Student: The target is serine acetyltransferase from Bacteroidota.

Target sequence: MRKCQKGGVFKFFWMILLRWCMFKTGIQIPYQTTIGEGLYIAHFGNIIINPGAKIGKNFTIAAGALVGFTLGKRIGHPTIGDNVRMCTNSMVIGKVTIGNNVLIAPGAFCNFDVPDNCIVIGNPGTIIQRTSSPTAKYNGAFVVENYQC

Starting minibinder sequence: SEEEREEMNRVMKNTSILLMSLVKKGEVSEEEVDAILEMGIKMVKEVEGAPENEKVLLQLYKEFREFAKSQQ

Co-folded model of the target and the binder:
Amino acid sequence: MRKCQKGGVFKFFWMILLRWCMFKTGIQIPYQTTIGEGLYIAHFGNIIINPGAKIGKNFTIAAGALVGFTLGKRIGHPTIGDNVRMCTNSMVIGKVTIGNNVLIAPGAFCNFDVPDNCIVIGNPGTIIQRTSSPTAKYNGAFVVENYQC
Amino acid sequence: SEEEREEMNRVMKNTSILLMSLVKKGEVSEEEVDAILEMGIKMVKEVEGAPENEKVLLQLYKEFREFAKSQQ
């Protein structure tokens, strides 16, 4: 275990490989960002996740989506719960808390806190409260084997 | 340090997810992935000489081969 911590070639290989993957995909998922198990990328395209963001389990994100920092009214970066789906061209911006089981519809703009079991639609965004998870049927749509170990 | 170890674990997990997604989408061939991973294993074995790091890369290689087969 101590050799792993001091492995210069090992670290170099992983850093290069990560950079190559981000370049090849156009997807920016920085190593600083904490993302839970079950991340699913629905469509490849420009996807930007701010390094300060914190994201829970079973997060789904699609092409054109942004999890971003803002210097505006709510300075900071988002905290996103479990079982959240960000659809194509959706945006979550600023120091906001997105609850569990939230669906952010295509093109929706979200710069406010969202409770559990909600759908966000439109730009500017509007919250639609549900009594159960709007993302339940999408959870686990893509499971990478290494989260089973 | 513990923080550095946790960061490396996140790097490995995030990279693995992106790489598997690239293979699944057909954006990168299995042959390209094999070449990249084999090169990494060889460098760690011959240049660094760190068996634990080599084992981690060998496990990644095995997981990618199994994942790629399950997608065909």

Tutor: Every structure and every effect on binding discussed here is predicted by computation, not measured.

Student: Would the binder bind better or worse after M12V/T15L/S21L?

Tutor: Far worse, the prediction says. In the starting binder's first helix, M12 rests on target F10 and W14, T15 on target W14, L17 and L18, and S21 on target F44. The candidate has no reliable placement on the target, and the blame cannot be divided among its replacements. The starting design remains the current lead.

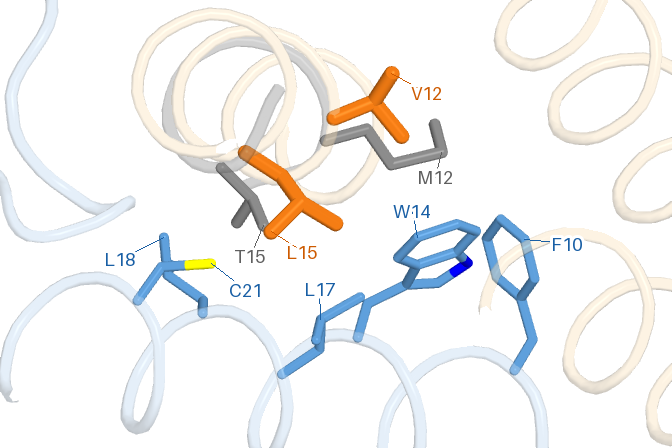
T15L and M12V near target F10, W14, L17 and L18, with old side chains gray, new ones orange and target residues blue. In every panel, a dashed line is a polar contact in that particular model; the discussion ignores those that don't recur across predictions.

Student: Does L22R render the binder less effective at binding the target?

Tutor: Yes, it is predicted to be far less effective. Binder L22, in the first helix, lies against target C21, K24, T25 and F44, and with arginine no convincing complex forms. A long, positive side chain probably suits neither this packing site nor the neighbouring lysine.

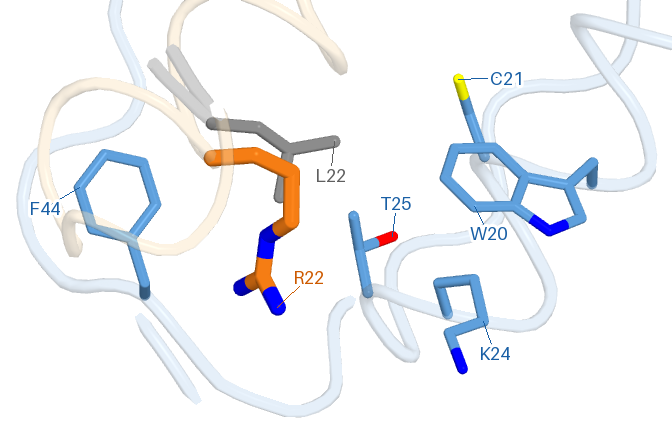
L22R beside target C21, K24, T25 and F44.

Student: Does T15M favour binding or disfavour it?

Tutor: It strongly disfavours predicted binding. The binder's small threonine fits against target W14, L17 and L18, and methionine alone is enough to leave the docking uncertain. Methionine would suit such nonpolar neighbours chemically, so I infer that room is the limit.

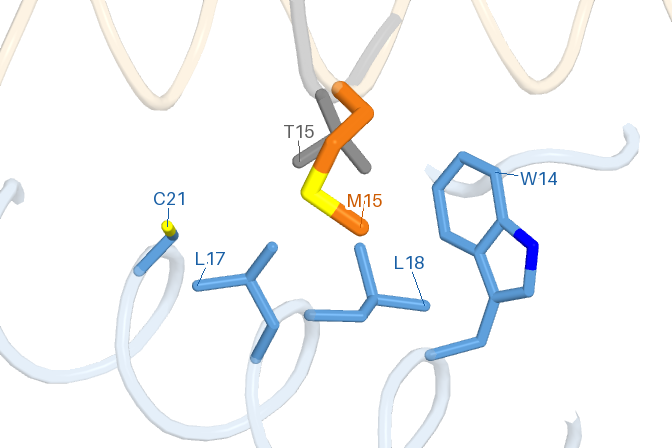
T15M facing target W14, L17 and L18.

Student: Would N14Q/M20Y/K25Q tighten or loosen the grip on the target?

Tutor: Neither, going by the prediction, so the current lead stays. Along the binder's first helix, Q14 keeps asparagine's contact with target I29 and adds hydrogen bonds to the backbone of target P30 and T33. Binder Q25 still touches target F44 but loses lysine's bond to the target A42 backbone, and binder E48 loses its bond to target F10. Binder position 20 has no lasting contact either way. Gains and losses may cancel.

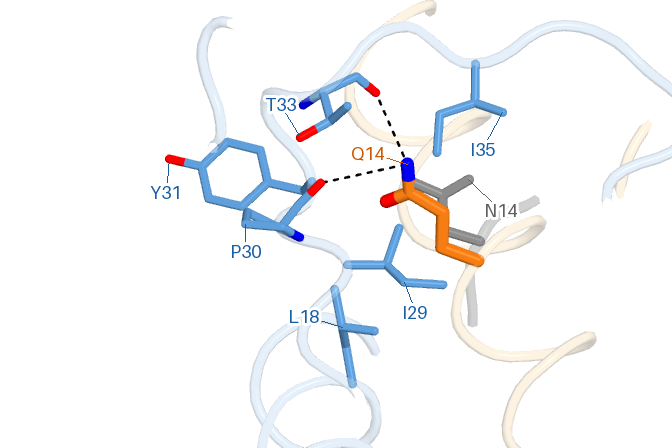
N14Q alongside target I29, P30 and T33.

Student: Would binding be better or worse after T15I/K24S/L57F?

Tutor: Much worse, as modelled. In the current lead, binder K24 has no consistent target partner, while L57, in the third helix, meets target F10, F13 and W14. The candidate cannot be placed with confidence. Crowding at binder position 15 would fit the earlier result, though the other replacements may contribute.

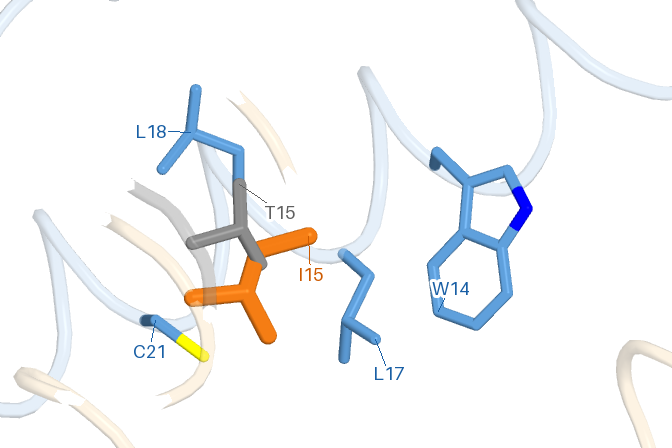
T15I next to target W14, L17 and L18.

Student: Does L22E/E48Q/N53S make the binder less effective?

Tutor: Yes, far less in the prediction, which offers no trustworthy bound arrangement. Glutamate puts a charge at binder position 22, where leucine provides nonpolar packing. The other replacements alter binder E48, a loop residue that hydrogen-bonds to the backbone of target G8 and F10, and binder N53, which touches target F10 from the third helix. Any of them could matter.

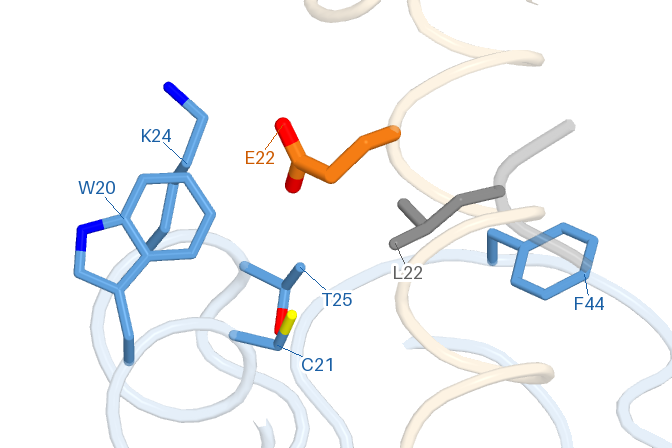
L22E among target C21, K24, T25 and F44.

Student: Does V11L favour binding or disfavour it?

Tutor: It favours predicted binding, and this candidate becomes the current lead. From the first helix, leucine touches the same target residues as valine: W14, M15, L18 and Y31. Binder E48 also gains a hydrogen bond to the target V9 backbone. The extra carbon plausibly fills this hydrophobic patch more completely.

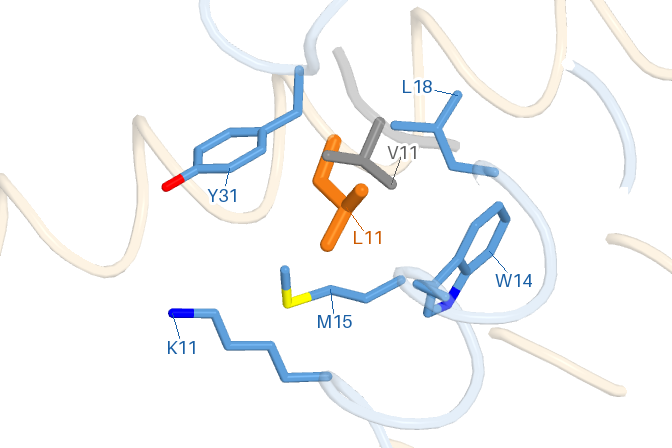
V11L against target W14, M15, L18 and Y31.

Student: With V11L carried forward, would T15I/G40S/E48K tighten or loosen the grip?

Tutor: Loosen it greatly, by the prediction, with no dependable complex to inspect. Binder position 15 grows, as does G40, which only grazes target F13 from the second helix. Lysine also cannot accept hydrogen bonds as binder E48 presumably does from the target backbone at G7 through F10. These possible causes are not separated.

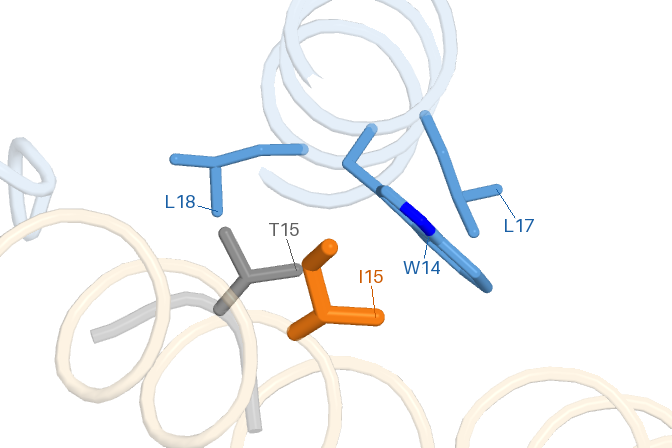
T15I with target W14, L17 and L18.

Student: Would the binder bind better or worse after T15I/L22F/V28L?

Tutor: It is expected to bind far worse, and its position on the target is unresolved. Each replacement adds bulk at an existing contact, including the one between binder loop residue V28 and target W20. Overfilling is a reasonable guess, but with T15I present I cannot judge the others individually.

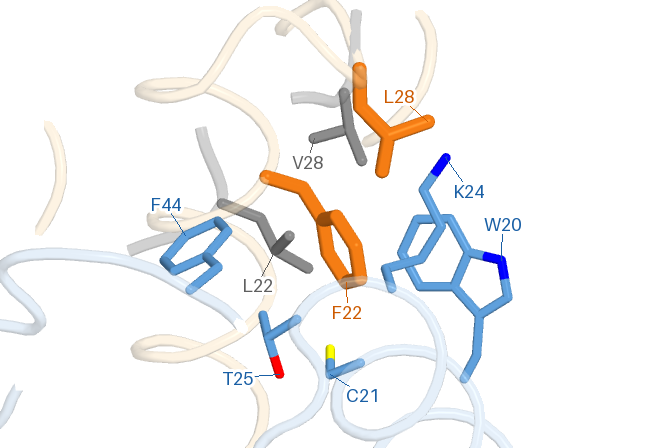
L22F and V28L, overlaid on the earlier design's pose, near target W20, C21, T25 and F44.

Student: Does P51E render the binder less effective?

Tutor: No, it is predicted to be about equally effective. Neither proline nor glutamate makes lasting target contact from this spot in the third helix, which probably explains the tolerance. The replacement is not kept.

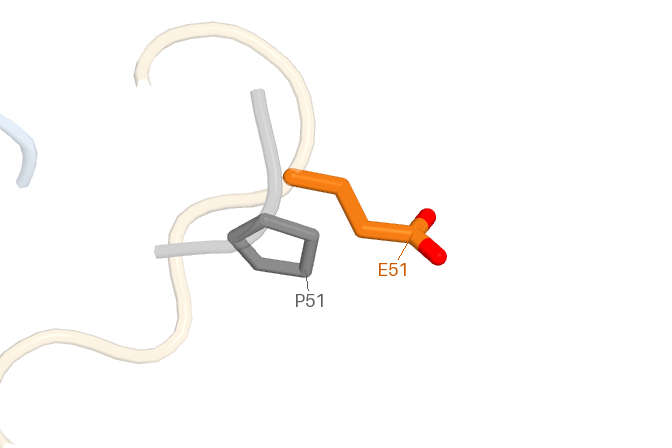
P51E, with no target residue near enough to be drawn.

Student: Does L11F favour binding or disfavour it?

Tutor: It heavily disfavours computed binding. Phenylalanine still reaches target W14, M15, L18 and Y31, while binder E48 loses its hydrogen bond to the target V9 backbone. The contacts hardly explain so large a drop. Perhaps the rigid ring is too bulky where valine is a little small and leucine fits.

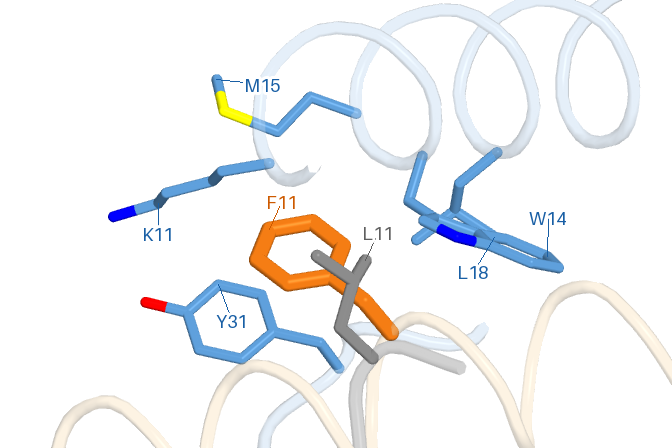
L11F surrounded by target W14, M15, L18 and Y31.

Student: Would E4F/I17K/L60E tighten or loosen the grip?

Tutor: Loosen it, according to the prediction. In the first helix, binder F4 brushes target K11, where glutamate has no steady partner, and binder K17 retains contact with target L39 while adding packing and a backbone hydrogen bond at target I35. However, binder K13 loses its own bond to that residue. In the third helix, binder E60 gives up leucine's contact with target W14, and binder L57 leaves target F13. The lost nonpolar packing may outweigh the gains.

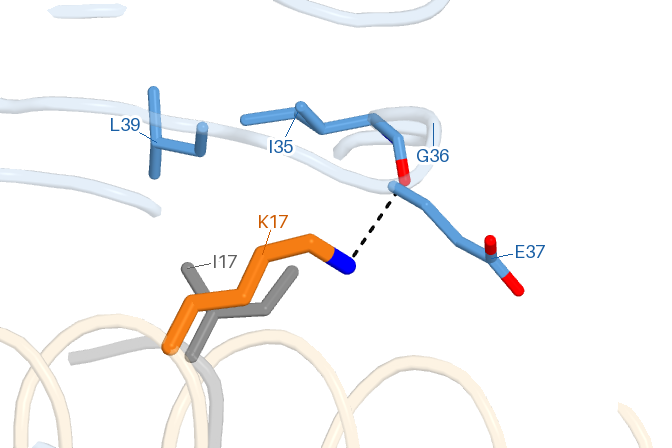
I17K near target I35 and L39.

Student: Would binding be better or worse after K13R?

Tutor: Neither, predicted binding is similar, and the current lead is unchanged. Lysine and arginine both hydrogen-bond from the first helix to the target I35 backbone, so one long, positive donor seems to stand in for the other.

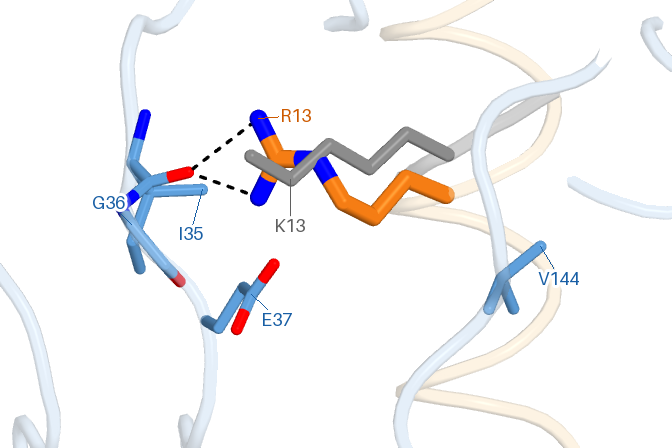
K13R beside target I35, G36 and E37.

Student: Does G40I make the binder less effective?

Tutor: Yes, far less effective as modelled. Glycine scarcely reaches target F13, whereas isoleucine meets target F10, F13 and W14, and binder M43 gains contact with target F13. But binder I36 comes away from target F13 and W20, and binder E48 stops packing against target G7. The new side chain may act as a wedge, making its own contacts at its neighbours' expense.

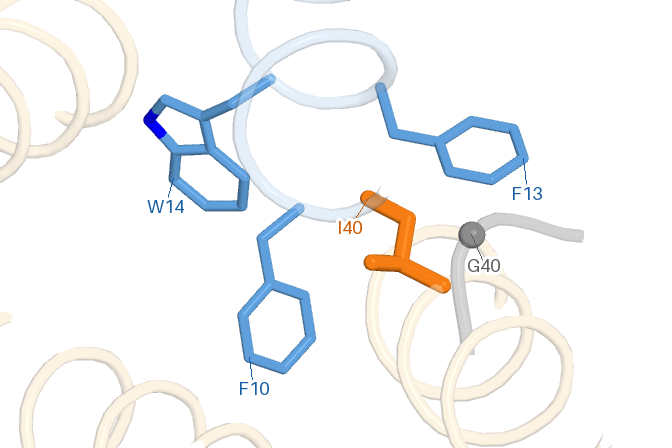
G40I facing target F10, F13 and W14.

Student: Does E4S/L22I/K25L favour binding or disfavour it?

Tutor: Neither, it seems from the prediction, so none is carried forward. Binder I22 keeps target C21, T25 and F44, while contact with target K24 passes to binder V28. Binder L25 stays on target F44 without lysine's backbone hydrogen bond, and binder position 4 still lacks a steady partner. Unlike the charged or aromatic replacements at binder position 22, isoleucine preserves leucine's size and nonpolar character, which may be why it is tolerated.

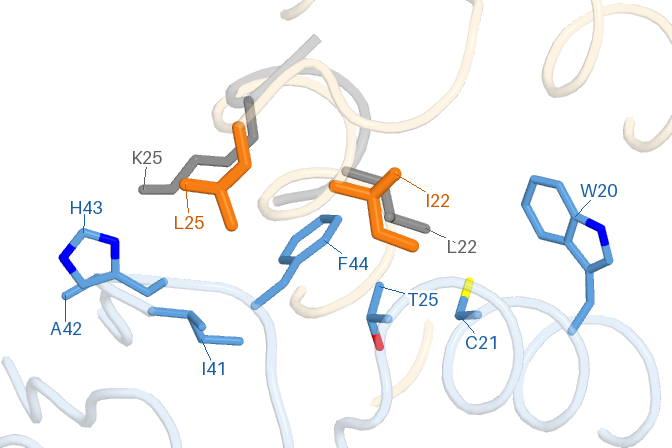
L22I and K25L with target C21, T25, A42 and F44.

Student: Would M8S tighten or loosen the grip?

Tutor: The predicted grip loosens a great deal. Binder M8 extends from the first helix to target F10, K11 and W14, whereas serine holds no steady contact. It is probably too short and polar to cover those aromatic rings.

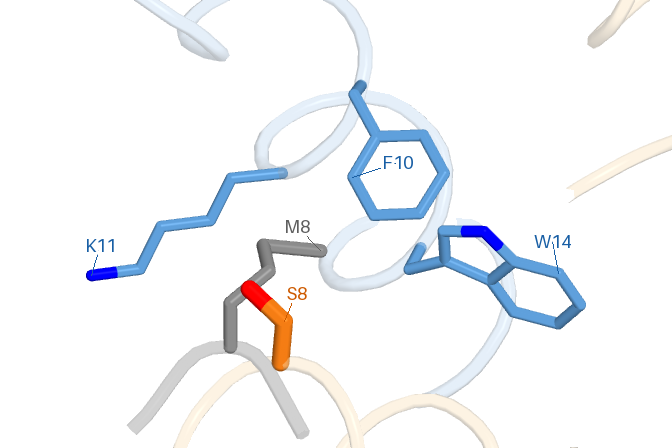
M8S opposite target F10, K11 and W14.

Student: Would the binder bind better or worse after R10Q/L18R/V28L?

Tutor: Far worse, in a prediction that finds no reliable docking. In the current lead, binder R10 touches target Q32 and binder V28 touches target W20. Binder L18, in the first helix, nestles among target C21, M22, I27 and I29. Burying a charge there is a likely problem, although no candidate isolates it.

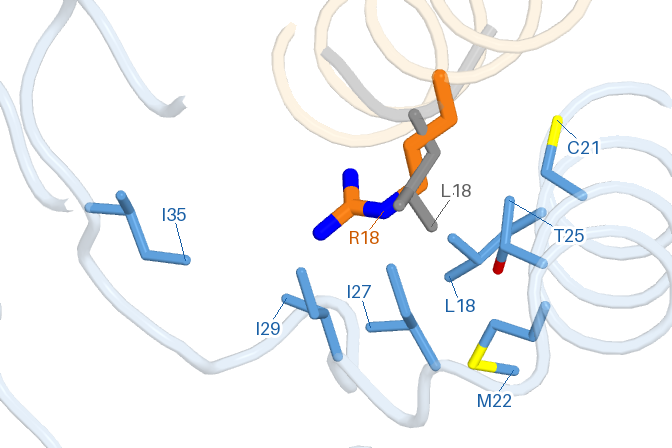
Binder L18R, overlaid on the earlier design's pose, amid target C21, M22, I27 and I29.

Student: Does L11D/E27M/G40Y render the binder less effective?

Tutor: Yes, predicted binding falls sharply, and no credible complex emerges. Aspartate brings charge to the hydrophobic patch that binder L11 occupies, and tyrosine adds bulk at binder position 40, where isoleucine already fares badly. Both look unfavourable. The effect of replacing binder E27, a loop residue touching target F44, cannot be separated from theirs.

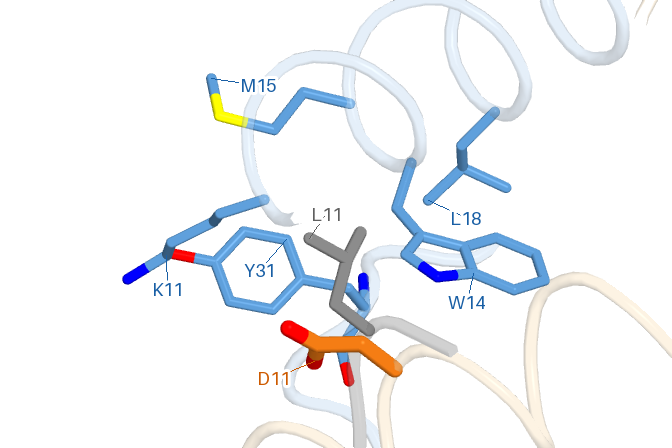
L11D near target W14, M15, L18 and Y31.

Student: Does S21I/E31K/L37F favour binding or disfavour it?

Tutor: It strongly favours predicted binding, making this the current lead. In the first helix, binder S21 only skims target I41 and F44, while isoleucine packs against both. In the second, binder L37 grazes target F13, while phenylalanine settles on target W14. Binder position 31 has no lasting contact either way.

The binder also shifts. Its N14 gains packing with target L18 and a hydrogen bond to the target I29 backbone, and its L22 reaches target W20. Binder R10, K13 and I17 lose their respective contacts with target Q32, I35 and L39. Better coverage of nonpolar surface is a plausible reason for the gain, but no single replacement can take the credit.

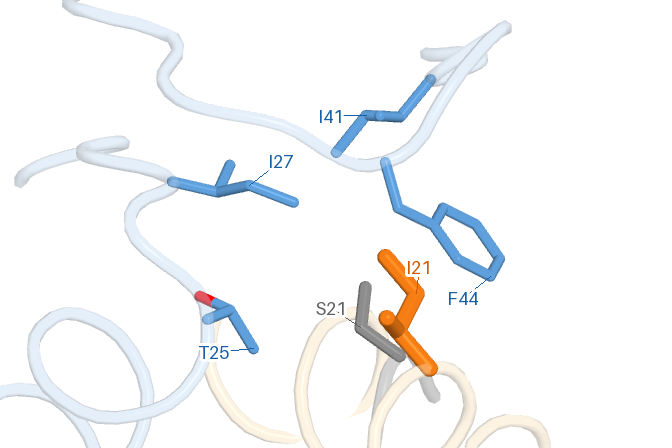
S21I, with the old binder overlaid on the new pose, beside target I41 and F44.

Student: Which design comes out best overall?

Tutor: The one carrying V11L/S21I/E31K/L37F. It is predicted to bind far better than the starting design, with a confidently modelled interface.

Final sequence: SEEEREEMNRLMKNTSILLMILVKKGEVSEKEVDAIFEMGIKMVKEVEGAPENEKVLLQLYKEFREFAKSQQ

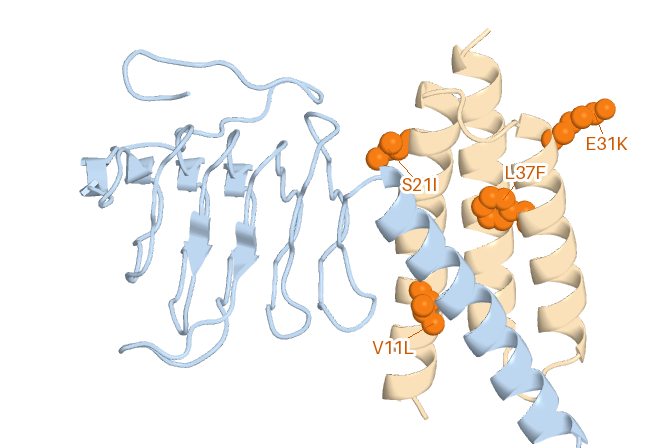
The whole final complex, with the target pale blue, the binder pale orange and the side chains of V11L/S21I/E31K/L37F as orange spheres.

Student: What does this target want from a binder?

Tutor: The predictions favour closely fitted nonpolar side chains along the target's helical face, around F10, F13, W14, L18 and C21, and on to its loop residues I41 and F44. The binder's first helix carries much of this, with a long methionine at 8, leucine in preference to valine or phenylalanine at 11, leucine at 18, and leucine or isoleucine at 22. Binder I21 and F37 extend the coverage, though the evidence for them comes jointly with E31K. Binder I36, M43 and L57 add packing from the other helices.

Polar contacts border that surface. In the final design, binder R10 and N14 hydrogen-bond to the target's loop backbone, and binder E7, E27 and E46 form salt bridges with target K11, K24 and K6 respectively.

The predictions also favour keeping binder T15 and G40 small. They disfavour shrinking binder M8 to serine and putting charge at binder position 22, and probably at 11, 18 and 60 as well. Extra contacts do not by themselves improve predicted binding: a side chain apparently has to fit the available space without pushing its neighbours off the target.